Q: What is the target, and where does the antibody sit?

A: It is Dtox_1088, a bacterial UPF0235 protein. The modelled site spans its N-terminal segment, neighbouring strands and loops, and part of a helix. Nothing is measured in a lab: the structures and each effect come from computational prediction.

Q: The target sequence is MLDIRSVQNGVVFKVRVQPRASKDQVAGLWEDAVKIRLTAPPVEGEANRALCDFLAKHLGVTRAQVDLVTGQTGRNKLVRVSGITAESVLQRLGLYKN

The starting antibody Fv, numbered sequentially along each chain, is VH: QVQLVQSGAEVKKPGSSVKVSCKASGGSIGNRELSWVRQAPGQGLEWMGWIFAIYGIINYAQKFQGRVIITADESSNTAYMELNSLKSEDTAVYYCAKGPARRRGRFQSLQSQAFDIWGQGTMVTVSS VL: DIVLTQTPLSLPVSLGDQASISCRSSQSLQYYYGIDFLHWYLQKPGQSPKLLIYKASNRASGVPDRFSGSGSGTDFTLKISRVEAEDLGVYFCSQDTIESPLTFGAGTKLELK

In silico complex, binder last:
Amino acid sequence: MLDIRSVQNGVVFKVRVQPRASKDQVAGLWEDAVKIRLTAPPVEGEANRALCDFLAKHLGVTRAQVDLVTGQTGRNKLVRVSGITAESVLQRLGLYKN
Amino acid sequence: QVQLVQSGAEVKKPGSSVKVSCKASGGSIGNRELSWVRQAPGQGLEWMGWIFAIYGIINYAQKFQGRVIITADESSNTAYMELNSLKSEDTAVYYCAKGPARRRGRFQSLQSQAFDIWGQGTMVTVSS
Amino acid sequence: DIVLTQTPLSLPVSLGDQASISCRSSQSLQYYYGIDFLHWYLQKPGQSPKLLIYKASNRASGVPDRFSGSGSGTDFTLKISRVEAEDLGVYFCSQDTIESPLTFGAGTKLELK
């Protein structure tokens, strides 16, 4: 299950990035993180920018609402998204379980 | 093993502020959310907010939004709760509390945890 | 906010009695993954609360097996199979689901007849 927590004015959740993929996509769960494939190269600044842009578009929020909390280096990230509920994140990422 | 030790009792006048400290030993103050909970005399427990210091995340109960400031200083392993514009109804024992550290993969688990570690409480009395 | 209603508010007992305390939630505490975020604490006079049961039925470390938690969704029960003097005090249930602020029941005072 996705490790996700409601916070004041948003949510925090875990992401695992796979860079240099053939397309940008949500790739399901990896342990307790959502796996996200990105075409961006594995240069940390570029992959991080591409991740935040992807999440903003996919979750229907502005880029200003998406922040990396930690994991600026490496593939494992902690992301905060303002102005959205945990239920909406799970729904829009296709991670909702019965 | 982890212990939380709070600052001493305080007597305050209405309209003033109080800042209660909570120092951890035997473990980090910041590796789990640390909550502040109060208990008015003869009444139940009321959650005020928490801080997850390693991630810089703070969450306030709506009732206290704008009056409470929760901070942590990782170098002194101490958390603080400041309550402003005190009223007589703020007379209570104030507790800090946390669960144990729980690592999952590369990061601490975000999942909420029950409080198995409590400070001793700090009595704050607000009277004219 | 999720309201937790405890019954009874006062429970007079004799030592050796079985005791049963109810906590009812205004909405289901069973979240997307089937976990009930319902906890039980004991507060003895002049002391901080002490965790007894977490996630409905799991005993905290050092808690005797005469304490048991049960229930799911909206209805939860704490049982003490044989009350000892050290068990006297106020019992609180609490919830901390992902979507809601943390709340507590009003408490149940376990006291001698």
């Amino acid at each position: 299950m996705l490790d996700i927590r409601s916070v004041q004015n948003g949510v925090v959740f875990k992401v695992r990035v796979q860079p240099r993929a053939s397309k940008d996509q949500v790739a399901g769960l990896w342990e307790d993180a959502v796996k996200i494939r990105l075409t961006a190269p594995p240069v940390e600044g570029e992959a991080n920018r591409a991740l935040c842009d992807f999440l903003a578009k996919h979750l229907g929020v502005t880029r200003a609402q998406v922040d990396l909390v930690t994991g600026q280096t490496g593939r494992n990230k902690l992301v905060r998204v303002s102005g959205i509920t945990a239920e909406s994140v799970l729904q829009r990422l296709g991670l909702y379980k019965n | 093993q982890v212990q939380l030790v709070q600052s001493g009792a305080e007597v305050k006048k209405p309209g003033s502020s109080v800042k209660v400290s909570c120092k951890a030993s035997g473990g980090s103050i910041g590796n789990r959310e640390l909550s502040w909970v109060r208990q008015a005399p003869g009444q139940g427990l009321e959650w005020m907010g928490w801080i997850f210091a390693i991630y810089g995340i703070i969450n306030y109960a709506q009732k206290f939004q704008g009056r409470v400031i929760i901070t942590a200083d990782e170098s002194s392993n101490t958390a603080y709760m400041e309550l402003n514009s005190l009223k007589s109804e703020d007379t209570a024992v104030y507790y800090c509390a946390k669960g144990p550290a729980r690592r999952r993969g590369r990061f601490q688990s975000l999942q909420s945890q029950a409080f198995d570690i409590w400070g001793q409480g700090t009595m704050v009395t607000v009277s004219s | 906010d999720i309201v937790l209603t405890q019954t009874p508010l006062s429970l007079p007992v004799s030592l050796g009695d079985q005791a049963s305390i109810s906590c009812r939630s205004s909405q289901s505490l069973q979240y997307y993954y089937g976990i009930d975020f319902l906890h039980w604490y004991l507060q003895k006079p002049g002391q901080s609360p002490k965790l007894l049961i977490y996630k409905a039925s799991n005993r905290a470390s050092g808690v005797p097996d005469r304490f048991s938690g049960s229930g799911s969704g909206t209805d939860f029960t704490l049982k003490i199979s044989r009350v000892e003097a050290e068990d006297l005090g106020v019992y609180f249930c609490s919830q901390d689901t992902i979507e809601s602020p943390l709340t507590f029941g009003a408490g149940t005072k376990l006291e001698l007849k």

What happens with heavy S109→V and Q111→L in CDR-H3, plus light E99→D in CDR-L3?

A: The variant is predicted to bind far worse. Heavy Q111's backbone hydrogen bond to target D3 disappears, and position 109 stays peripheral. Light E99 bonds to target E87's backbone, whereas the shorter aspartate just sits near that residue's like charge. The start remains the working design.

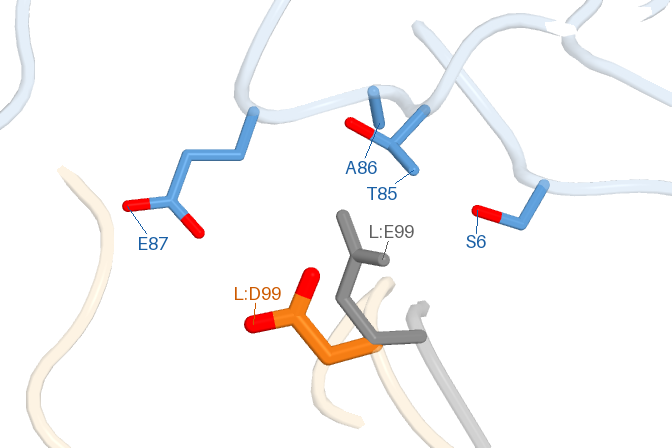
Light E99→D near target S6, A86 and E87, with the old side chain gray, the new one orange and the target blue. Each close-up shows one of several predicted models, with close polar atoms joined by dashes; a bond that most other predictions lack is treated as absent in the text.

Q: What about heavy F107→Q and Q111→S in CDR-H3, with light Y33→F in CDR-L1?

A: The predicted effect is strongly negative. Heavy F107's ring lies against target K14, T70, N76 and K77, while glutamine keeps only K14. Heavy S111 loses the bond to target D3, and light F33, lacking a hydroxyl, loses the bond to target L2's backbone.

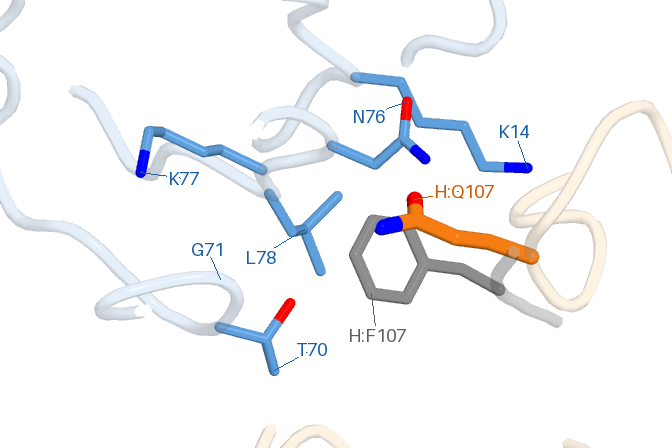
Heavy F107→Q among target K14, T70, N76 and K77.

Q: And heavy Y55→L in CDR-H2, with heavy S109→A and L110→F?

A: This is expected to be a much weaker binder, with no reliable placement on the target. In the working design, heavy Y55 covers target T70 and L78, and heavy L110 nestles against target D3, V12, F13 and L78. Reshaping both may spoil the fit.

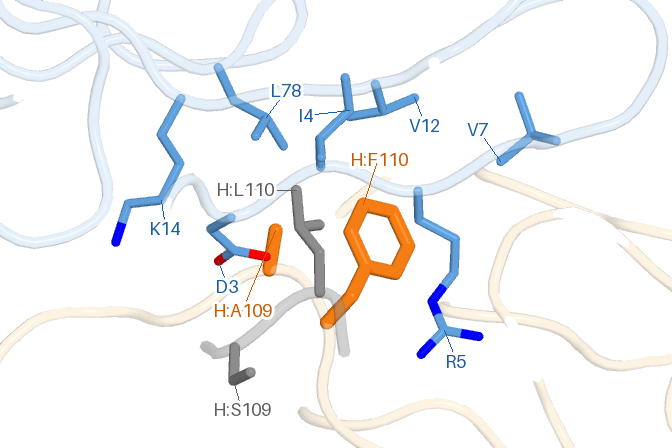
Heavy L110→F and S109→A near target D3, V12 and L78.

Q: How do heavy Q108→Y, S109→V and S112→P fare, all in CDR-H3?

A: They are predicted to be advantageous. All the original residues merely graze the target. Heavy Y108 now makes a backbone hydrogen bond to target K14, and heavy P112 rests against target R5, though heavy V109 stays marginal. Proline may also stiffen the loop. This becomes the working design.

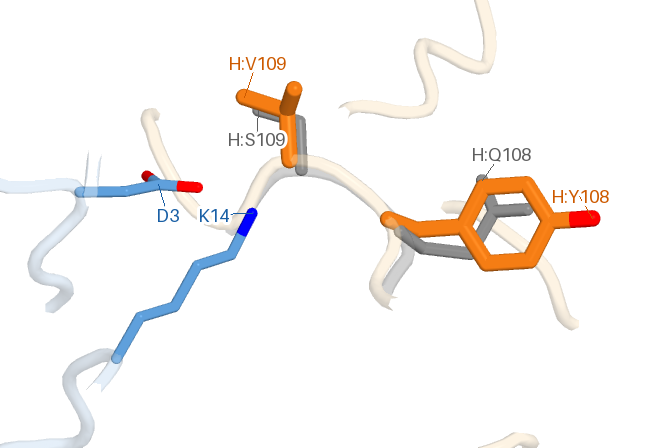
Heavy Q108→Y and S109→V beside target D3 and K14.

Q: What follows from heavy I57→F in CDR-H2, with light Y31→L and Y32→L in CDR-L1?

A: The variant badly underperforms in silico, and its position is uncertain. Heavy I57 fits against target V7 and V12, where a ring may be too bulky. Light Y32 covers target I4 and L90, which leucine may reach less well; light Y31 is only at the edge.

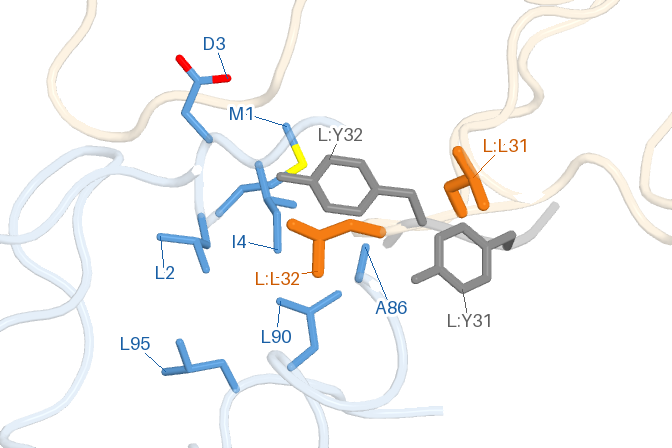
Light Y32→L and Y31→L, overlaid on the working design's pose, near target I4, A86 and L90.

Q: What of heavy V109→L with light Y32→E and Y33→I?

A: These are predicted to be severely damaging. No dependable complex emerges, so explanations are tentative. Glutamate would put a charge against hydrophobic target I4 and L90, and isoleucine cannot supply light Y33's side-chain hydrogen bonding near target L2. Heavy V109 has little contact to lose.

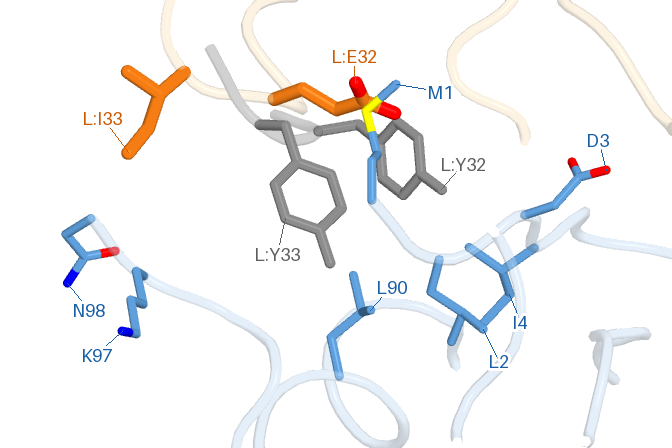
Light Y32→E and Y33→I, overlaid on the working design's pose, near target M1, L2, I4 and L90.

Q: And heavy Y108→Q and L110→H, with light Y33→F?

A: Predicted binding is far worse, and the model cannot settle on an arrangement. Histidine would bring a polar ring to heavy L110's largely hydrophobic seat by target V12, F13 and L78. Heavy Y108's bond to target K14 and light Y33's to target L2 may also suffer.

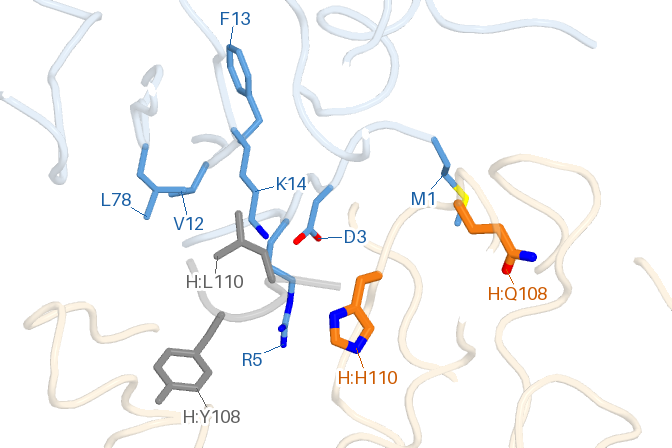
Heavy L110→H and Y108→Q, overlaid on the working design's pose, near target V12, F13, K14 and L78.

Q: What do heavy L110→F and P112→G do alongside light Y31→F?

A: Their predicted effect is negative. Heavy F110 gives up leucine's contact with target F13 and its backbone bond to target R5. Glycine loses proline's packing against that arginine, and light F31 drifts out of contact. Light D96 gains a salt bridge to target R5, apparently without compensating.

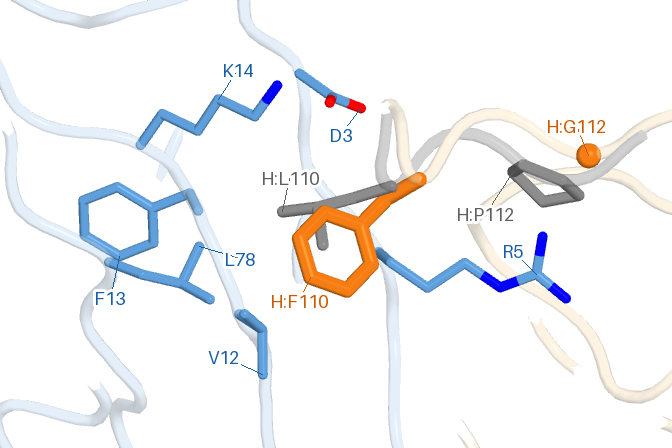
Heavy L110→F and P112→G near target D3, R5, V12 and F13.

Q: How about heavy R106→Y, F107→I and Y108→I in CDR-H3?

A: A much weaker binder is expected. Heavy Y106 loses arginine's contact with target N76. Heavy I107 keeps target K14 but leaves T70, N76, K77 and L78, suggesting this surface suits a broad ring. Heavy I108 retains the backbone bond to target K14.

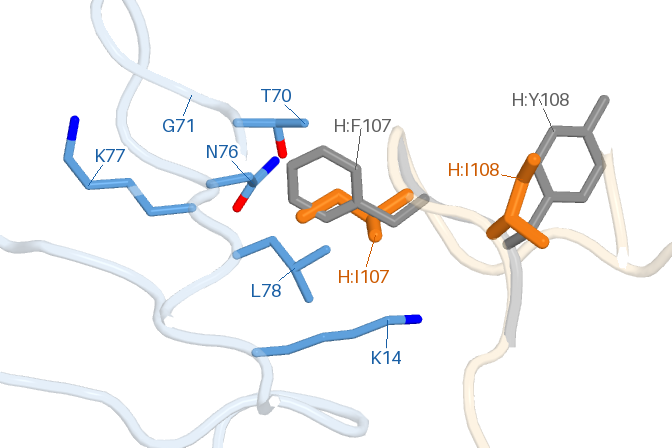
Heavy F107→I and Y108→I near target K14, T70, N76 and L78.

Q: And heavy I57→L and Q111→L, with light E99→D?

A: This variant outperforms the working design in silico and replaces it. Heavy L57 keeps target V7 and V12. Heavy L111 retains the backbone bond to target D3 and adds packing against target M1, D3 and I4. Light D99 keeps its backbone partners, target A86 and E87, and adds a bond to target S6, despite E87's nearby charge. The last two substitutions also appear in the first variant, so their effect seems to depend on the surrounding sequence.

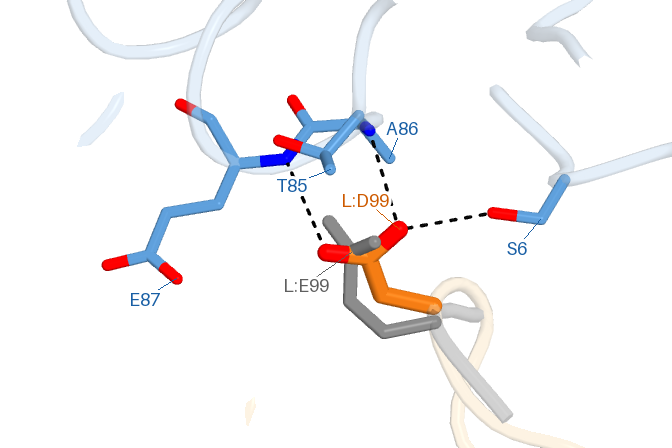
Light E99→D beside target S6, A86 and E87.

Q: What happens with heavy L110→F plus light Y32→I and Y33→N?

A: The variant is predicted to bind worse. Heavy F110 loses target I4, F13 and K14, along with the backbone bond to target R5. Light I32 still touches target M1 and L90 but drops tyrosine's bond to target L2, and light N33 loses target K97.

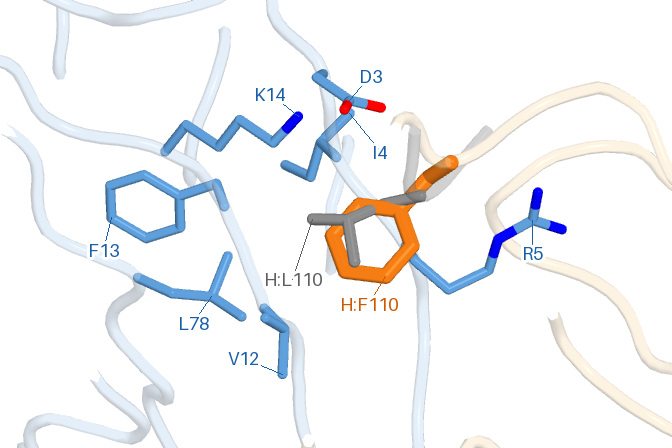
Heavy L110→F among target I4, R5, V12, F13 and K14.

Q: And heavy R32→F in CDR-H1, with heavy F107→Y and L110→F?

A: It underperforms in silico, which the contacts do not readily explain. Heavy F32 removes a like charge near target R5, and heavy F110 keeps leucine's partners. Heavy Y107 trades target K14 for L78 and bonds to target N76's backbone, while heavy R106 loses its bond to target T73.

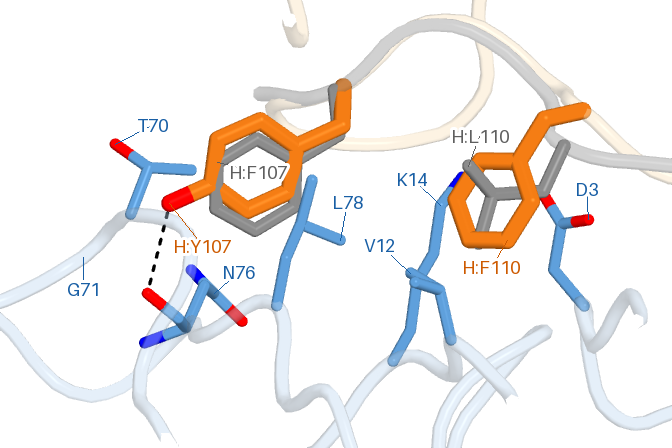
Heavy L110→F and F107→Y near target V12, K14, T70, N76 and L78.

Q: What about heavy R104→Y, L110→E and L111→M, all in CDR-H3?

A: The combination is predicted to be highly damaging, and no trustworthy geometry results. Glutamate would bury a charge among heavy L110's hydrophobic partners, close to acidic target D3. Heavy R104's contact with target D32 and heavy L111's with target M1 and I4 may also be disturbed.

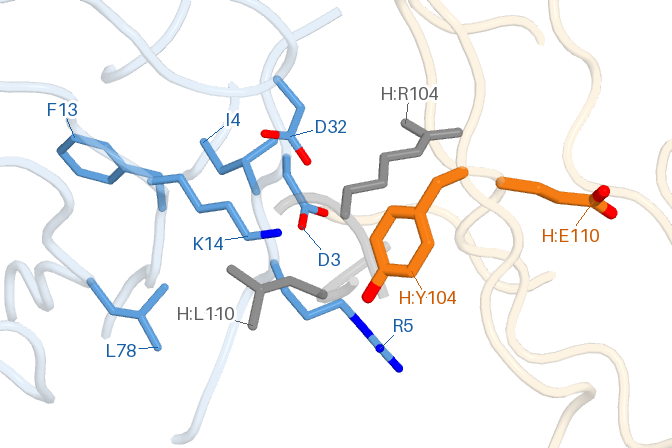
Heavy L110→E and R104→Y, overlaid on the working design's pose, near target D3, F13, D32 and L78.

Q: How do heavy R104→T and R106→E fare with light S100→K in CDR-L3?

A: A stronger binder is expected, and it becomes the working design. Heavy T104 keeps touching target D32 and adds a hydrogen bond. Heavy E106 trades arginine's bond to target T73 for packing against target N76, perhaps suiting the nearby lysines. Light position 100 stays out of contact. Some contacts vanish, including heavy Y108's bond to target K14, so the gain is only partly explained.

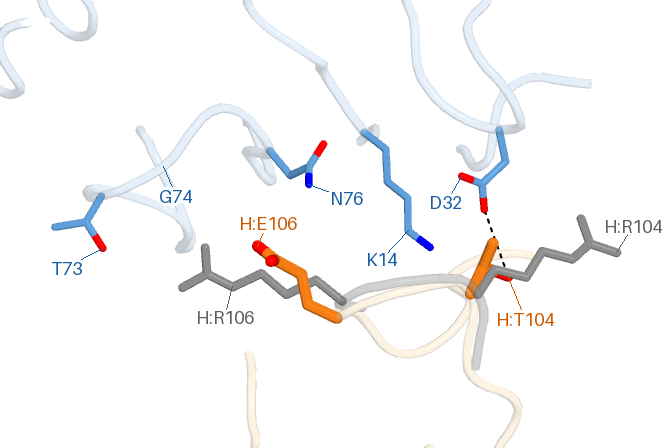
Heavy R104→T and R106→E near target K14, D32, T73 and N76.

Q: And heavy Y108→L and L111→F, with light Y33→M?

A: The predicted effect is negative, for no obvious reason. Heavy F111 keeps target M1, D3 and I4, light M33 keeps target M1, and heavy L108 regains the backbone bond to target K14. Heavy E106 does lose target N76.

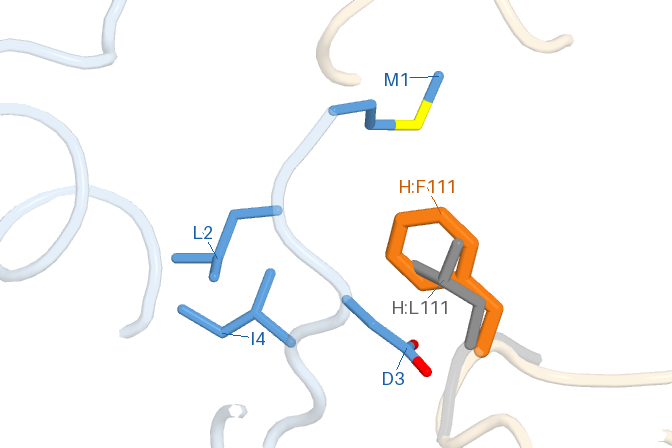
Heavy L111→F against target M1, D3 and I4.

Q: Which design is best overall?

A: The one carrying heavy I57→L, R104→T, R106→E, Q108→Y, S109→V, Q111→L and S112→P, with light E99→D and S100→K. It is predicted to bind far better than the start, with a confidently modelled interface.

Its sequence is VH: QVQLVQSGAEVKKPGSSVKVSCKASGGSIGNRELSWVRQAPGQGLEWMGWIFAIYGLINYAQKFQGRVIITADESSNTAYMELNSLKSEDTAVYYCAKGPARRTGEFYVLLPQAFDIWGQGTMVTVSS VL: DIVLTQTPLSLPVSLGDQASISCRSSQSLQYYYGIDFLHWYLQKPGQSPKLLIYKASNRASGVPDRFSGSGSGTDFTLKISRVEAEDLGVYFCSQDTIDKPLTFGAGTKLELK

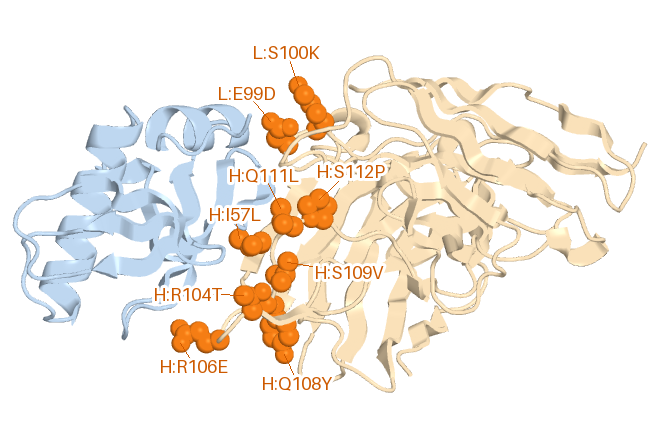
The final complex, with the target pale blue, the binder pale orange and side chains that differ from the start as orange spheres.

Q: What does this target want from a binder?

A: The predictions favor hydrophobic coverage of its N-terminal segment and neighbouring strands. That means leucine at heavy 110 against target V12 and F13, leucine at heavy 111 against target M1 and I4, and an aliphatic residue at heavy 57 against target V7 and V12. Aromatics suit heavy 55 and 107, over target T70 and L78, and light 32 and 33, around target M1.

Target R5 is met by acidic heavy E33 and light D96, with heavy W50 and P112 alongside, while heavy T104 hydrogen-bonds to target D32.

The predictions disfavor aromatic or charged residues at heavy 110, loss of the ring at heavy 107, and replacement of the light CDR-L1 tyrosines. Because substitutions always come in groups, these preferences are inferences rather than isolated effects.